User: How does a small binder grip a site that combines exposed strand backbone, which needs hydrogen-bond partners, with greasy and charged side chains? The target is a Rickettsia pili assembly chaperone N-terminal domain-containing protein.

Target: MPVNIEISENNKIATMTVQNNDYTPKKFQLLLLKRVYENGTEEYKETTDLIATPVTFTLHGGKTQLIQLALKNTQNFSTRAKDYRIIVRELPCRVKIENNISSTVNLVVQHSIPITISR

Starting binder: FRLPPELVRGYWVLGEFDEKTNILKIIVVKDKDGKPDPDGPYSIVYAPVENPSVDKLRELMLKIGRYVIDKYL

Modelled complex:
């Protein structure tokens, strides 16, 4: 998983990869969020400042999906550091946990990765 | 309620249990200067828990945290 994603204002495009590190198929959902201030509080809200393609997909074991990220419109995007995030959500899957009580648990796993818009 | 945070192999493992839904939320985030990195990437795991106890929740939080570190990090 990437630690931080940068999108150039000049090129307006970045790529990232998502890999299924398991041997069973997994379904993924991507969400793009922007930090906003609403009623004096900070919240993360889905944004159209950026687009990701594809936003839903299935990966068989060991396979990788290339994701294209693009700035949709420059007039309203924020250049403040870490105002944007991409959420990589794995849809519920059975996971074997290292404990001797239960061998499988249904987990929802998400990764939140900061996006920086650079000059 | 929140469980005590644990530092595991350079990652903070944070747990919060919702007694209304019986869902344990686990956050795994890299350490920065003795604290969770507020500006870095993080992983979130939601796990339903049957018959919760504080000891069971802590054990599960740590096992899931190690799983995330091993699998994704």
């Amino acid at each position: 998983m990437p630690v931080n994603i940068e999108i150039s204002e000049n090129n307006k495009i970045a790529t990232m990869t998502v890999q299924n590190n398991d041997y069973t198929p997994k379904k993924f959902q991507l969400l793009l969020l922007k930090r906003v201030y609403e009623n004096g509080t900070e919240e993360y809200k889905e944004t159209t400042d950026l687009i990701a393609t594809p936003v839903t997909f299935t990966l068989h074991g060991g396979k990788t999906q290339l994701i294209q990220l693009a700035l949709k419109n420059t007039q309203n995007f924020s250049t403040r550091a870490k105002d944007y995030r991409i959420i990589v959500r794995e849809l519920p899957c059975r996971v074997k946990i290292e404990n001797n009580i239960s061998s499988t648990v249904n987990l929802v796993v998400q990764h939140s990765i900061p996006i920086t818009i650079s000059r | 309620f929140r469980l005590p945070p644990e530092l595991v192999r350079g990652y903070w493992v944070l747990g919060e249990f919702d007694e209304k839904t019986n869902i344990l939320k686990i956050i795994v985030v890299k350490d920065k200067d003795g604290k969770p990195d507020p500006d870095g990437p993080y992983s979130i795991v939601y796990a339903p828990v049957e018959n919760p106890s504080v000891d069971k929740l802590r054990e599960l939080m740590l096992k899931i945290g190690r799983y995330v570190i091993d699998k994704y990090l």

Advisor: The binder pairs its strand residues Tyr42, Ile44 and Tyr46 with the backbone of target Ser112, Gln110 and Val108, while its helix lies against target Val95 and Ile97. All structures and binding changes here are computed predictions, not measurements. Each mutant is compared with the reference, the best design so far.

User: What does Y67I do in the helix?

Advisor: It underperforms in silico. Binder Tyr67 rests against target Val95, whereas isoleucine finds no lasting partner, probably for lack of reach. Binder Lys63 also loses target Ile97.

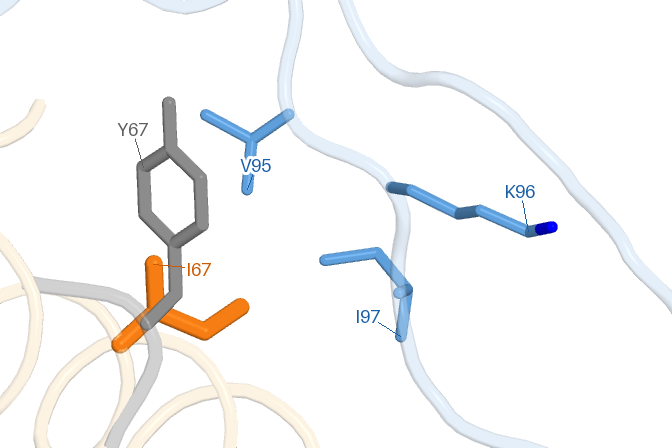
Y67I near target Val95 and Ile97, with the old side chain gray, the new orange and target residues blue. Dashes in these pictures mark polar contacts in a single prediction; the text counts only contacts that most of the models share.

User: And L60I + Y67R?

Advisor: The modelled interaction gets weaker. Binder Ile60 gains contact with target Ile97, but the arginine only grazes target Asp22 and Val95. Losing the aromatic ring may again be costly, though neither mutation is isolated.

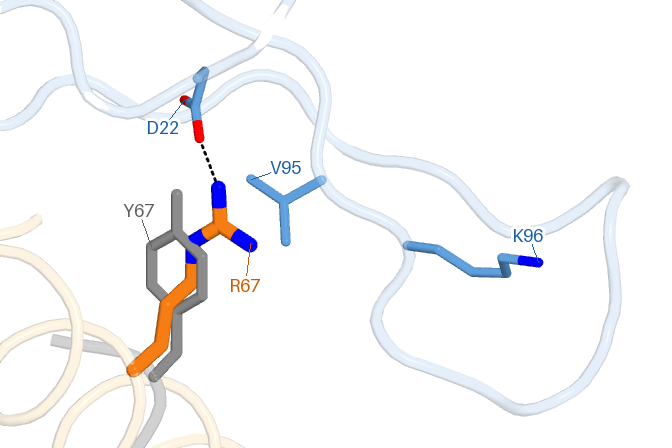
Y67R beside target Asp22 and Val95.

User: What about D39W + P41W + Y72T?

Advisor: This mutant is predicted to diminish binding. The loop tryptophans reach target Arg35, Val3 and Ile113. However, binder Tyr72 hydrogen-bonds to target Lys26 and Glu90 and covers Val109 and His111, and threonine retains only the His111 contact. Any of the mutations could be responsible.

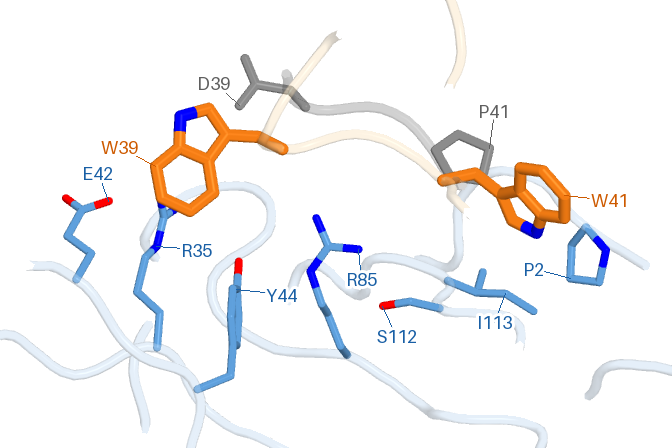
P41W + D39W near target Arg35, Arg85 and Ile113.

User: How does I64K fare?

Advisor: It is less likely to bind, by the model, so the start remains the reference. The lysine brings charge near greasy target Leu107, and its helix neighbours lose target Val95, Ile97 and Glu98, suggesting that it unsettles a nonpolar patch.

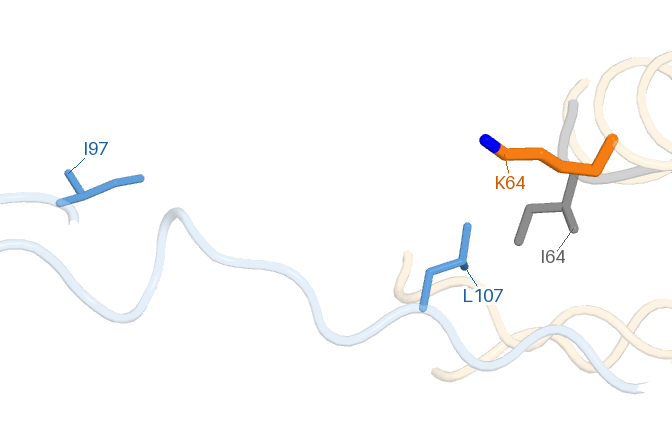
I64K beside target Ile97 and Leu107.

User: And K63A, next door?

Advisor: It outperforms in silico and becomes the reference. The lysine lies against target Ile97 and Glu98, while alanine meets target Asn99. Binder Ile64 now contacts target Ile97 and Leu107, and binder Tyr67 also reaches Ile97. A shorter side chain probably lets these neighbours settle closer.

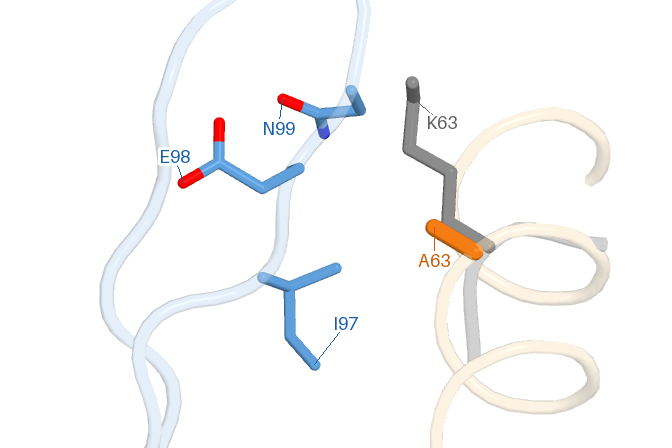
K63A beside target Ile97, Glu98 and Asn99.

User: What happens with D39A + A63I + K71S?

Advisor: The combination is predicted to weaken binding. Binder Lys71's salt bridge to target Asp22 disappears, and position 39 loosens from target Lys82. Binder Ile63 touches target Ile97 while binder Tyr67 loses it, so both crowding and lost charge pairing may contribute.

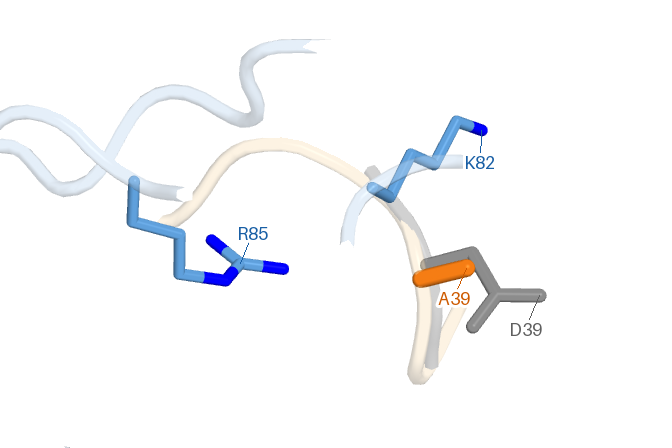
D39A near target Lys82 and Arg85.

User: How about P41L + S43I?

Advisor: The modelled interaction gets stronger, and both mutations carry forward. In the loop, leucine keeps target Val3 and exchanges Pro114 for His111 and Ile113. On the strand, isoleucine replaces serine's hydrogen bond to target His111 with nonpolar contact. Covering that ring may help, but neither mutation earns the credit alone.

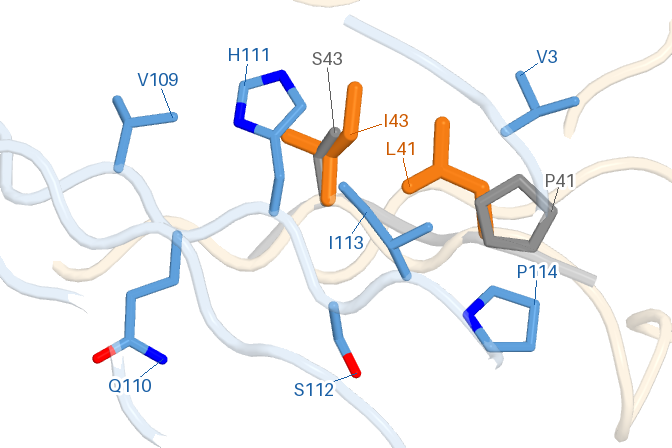
P41L + S43I near target Val3, His111 and Ile113.

User: What does L41F + A47P + L60M do?

Advisor: It underperforms the reference in silico. Phenylalanine keeps target Val3 but loses His111 and Ile113, and methionine finds no stable partner. Proline, which lacks a backbone NH, may also suit the binder's strand poorly, although its faint contacts match alanine's.

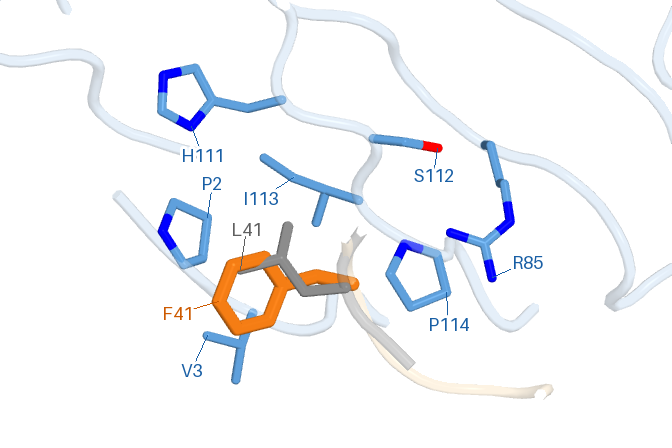
L41F near target Val3, His111 and Ile113.

User: And L41I + I44L + L60V?

Advisor: This mutant is far less likely to bind, by the model. Binder position 41 loses target His111, position 44 keeps its backbone pairing, and position 60 stays marginal. These modest changes don't explain so large a drop.

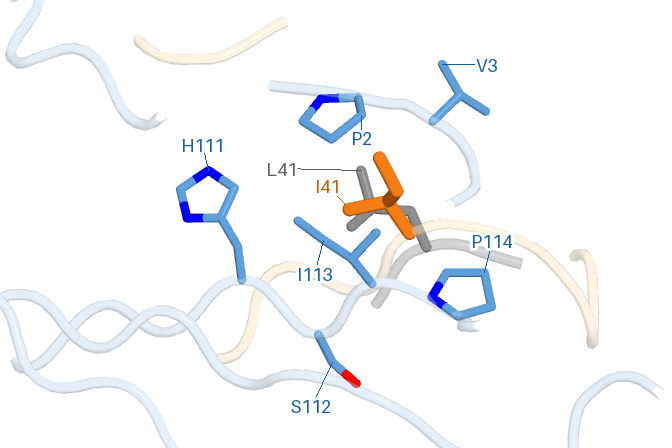
L41I near target Val3, His111 and Ile113.

User: What about L41E + Y42E + Y67R?

Advisor: The modelled interaction gets much weaker. Binder Glu41 hydrogen-bonds to target His111, but position 42 no longer leans on target Arg85. Binder Arg67 keeps target Val95 while losing Ile97 and Leu107. Charged groups are probably poor substitutes for these broad contact surfaces.

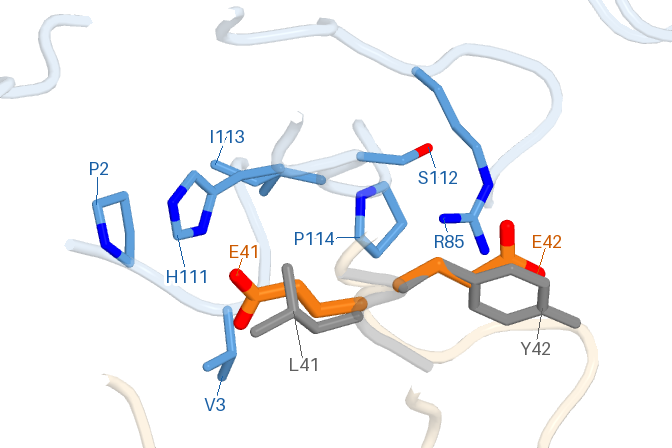
L41E + Y42E near target Val3, Arg85 and His111.

User: Does Y46F change anything?

Advisor: Predicted binding is about the same, so the reference stays. The backbone bond to target Val108 persists and the ring meets target Gln110, while binder Leu41 loses target His111. The hydroxyl appears dispensable.

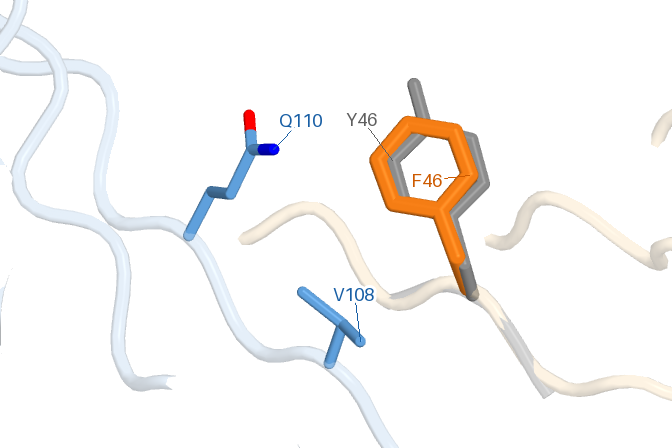
Y46F beside target Val108 and Gln110.

User: And A63G?

Advisor: It ties in silico and is not kept. In this reference, alanine only skims target Ile97, Glu98 and Asn99, and glycine skims just Ile97, so there seems little to lose.

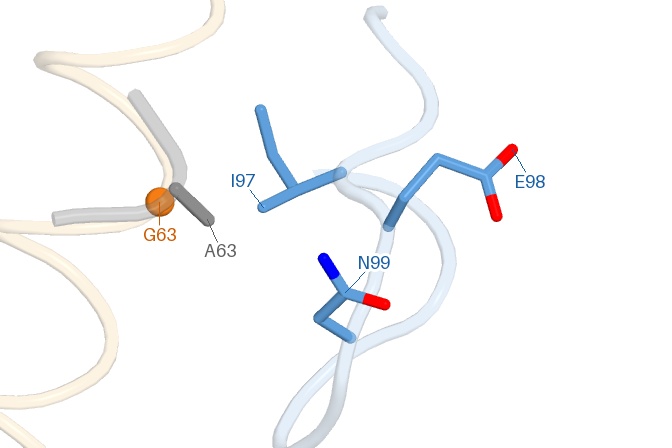
A63G beside target Ile97, Glu98 and Asn99.

User: How does I44N fare?

Advisor: The modelled interaction holds level, leaving the reference unchanged. Asparagine preserves the bond to target Gln110, which uses backbone atoms and so plausibly tolerates a polar side chain.

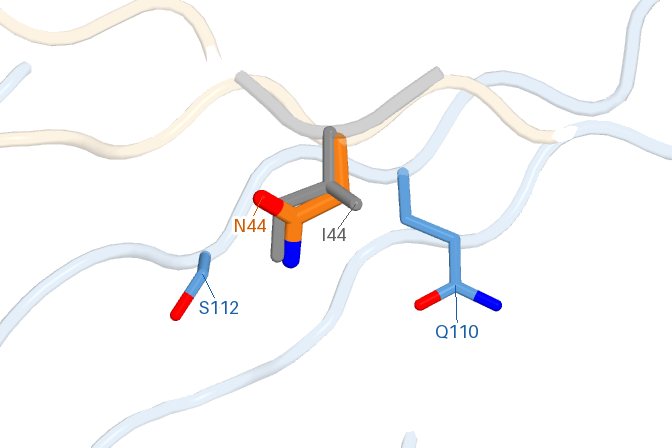
I44N beside target Gln110 and Ser112.

User: What about Y46R + A63S?

Advisor: This mutant is about as likely to bind, by the model, and is not adopted. Arginine keeps the backbone pairing with target Val108 and adds a hydrogen bond to target Gln110, perhaps merely replacing one to water. Serine, like alanine, only brushes the target loop.

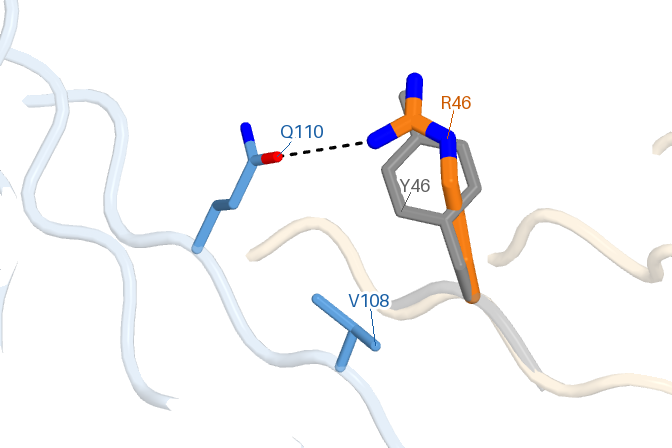
Y46R beside target Val108 and Gln110.

User: And F1M + P38F + L41P?

Advisor: Together they are predicted to boost binding, giving a new reference. Binder position 1 stays off the interface, and position 38 keeps its backbone bond to target Arg85. Restored binder Pro41 sits against target Val3 and Pro114, giving up His111 and Ile113. Binder Tyr42 and Tyr72 regain close contact with target Ser112 and Glu90, respectively. The loop may seat better, but the contacts don't single out a cause.

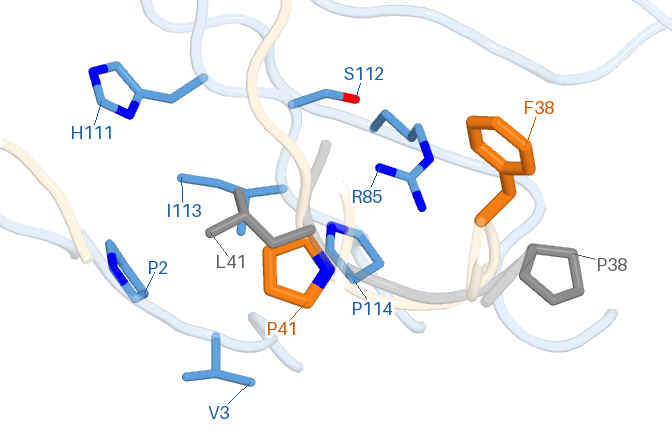
L41P + P38F near target Val3, Arg85 and Pro114.

User: What does I44T + E59I do?

Advisor: It makes no clear difference in silico, and the reference stands. Threonine maintains the backbone bond to target Gln110. On the helix, isoleucine touches target Ile101 as glutamate does and adds target Asn99, with no evident benefit.

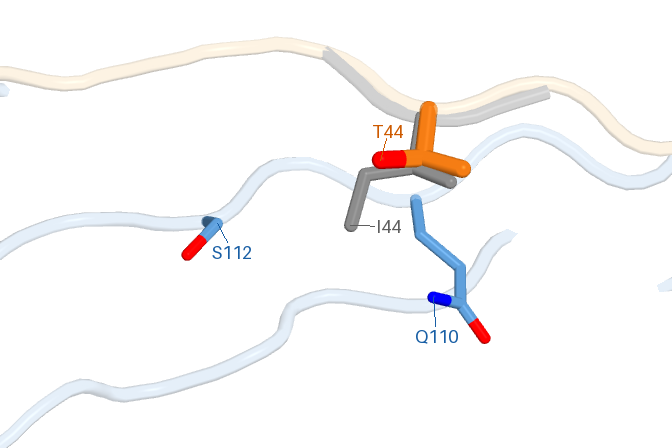
I44T beside target Gln110 and Ser112.

User: How about I44V + Y72Q?

Advisor: Modelled binding is essentially unchanged, so neither mutation is kept. Valine preserves the strand pairing. Glutamine gives up tyrosine's contacts with target Glu90 and Val109 but hydrogen-bonds to target His111, possibly compensating. Binder Lys71 also loses its salt bridge to target Asp22.

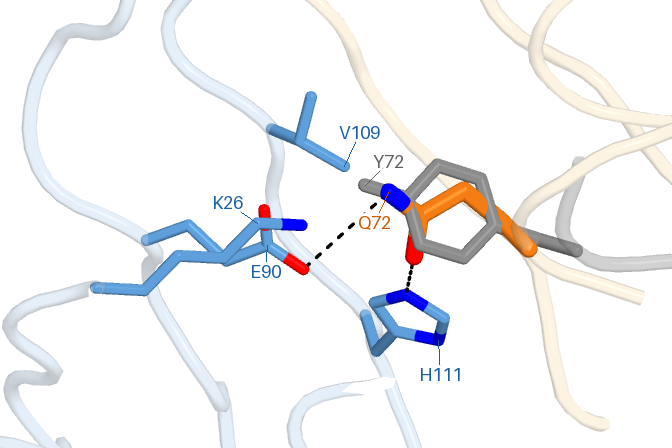
Y72Q near target Glu90, Val109 and His111.

User: Which design comes out best, and what does this target want?

Advisor: The best carries F1M + P38F + S43I + K63A. It far outperforms the start in silico, and its interface is predicted with confidence.

Best design: MRLPPELVRGYWVLGEFDEKTNILKIIVVKDKDGKPDFDGPYIIVYAPVENPSVDKLRELMLAIGRYVIDKYL

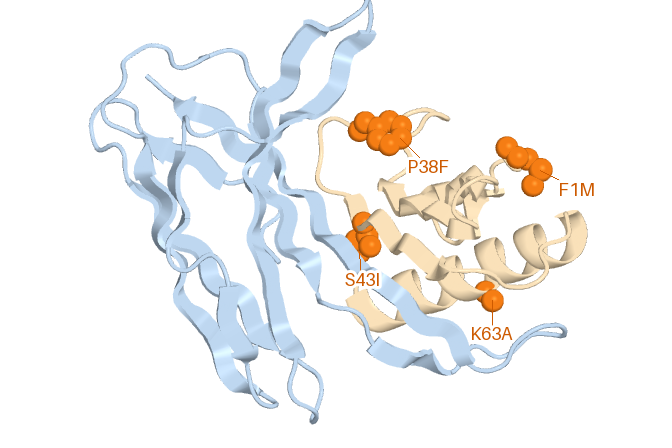
The whole complex, with the target pale blue, the binder pale orange and side chains that differ from the start as orange spheres.

The predictions favor a binder strand whose positions 42, 44 and 46 pair with the backbone of target Ser112, Gln110 and Val108. Side chains at 44 and 46 can be polar or nonpolar. Between the paired positions, the best design sets greasy Ile43 against target His111 and Val45 against target Leu107 and Val109. Binder Tyr42 lies on target Arg85, and binder Pro41 fits target Val3 and Pro114, though the evidence at 41 to 43 comes only from combined mutations.

On the binder's helix, they favor nonpolar Ile64 and aromatic Tyr67 over the target's Val95, Ile97 and Leu107 patch, with a small residue at 63: alanine, glycine or serine. Binder Lys71 and Tyr72 add polar contacts with target Asp22 and Glu90, but these appear replaceable.

The predictions argue against lysine at 63 or 64, against removing the ring at 67 and, less certainly, against acidic residues at 41 and 42.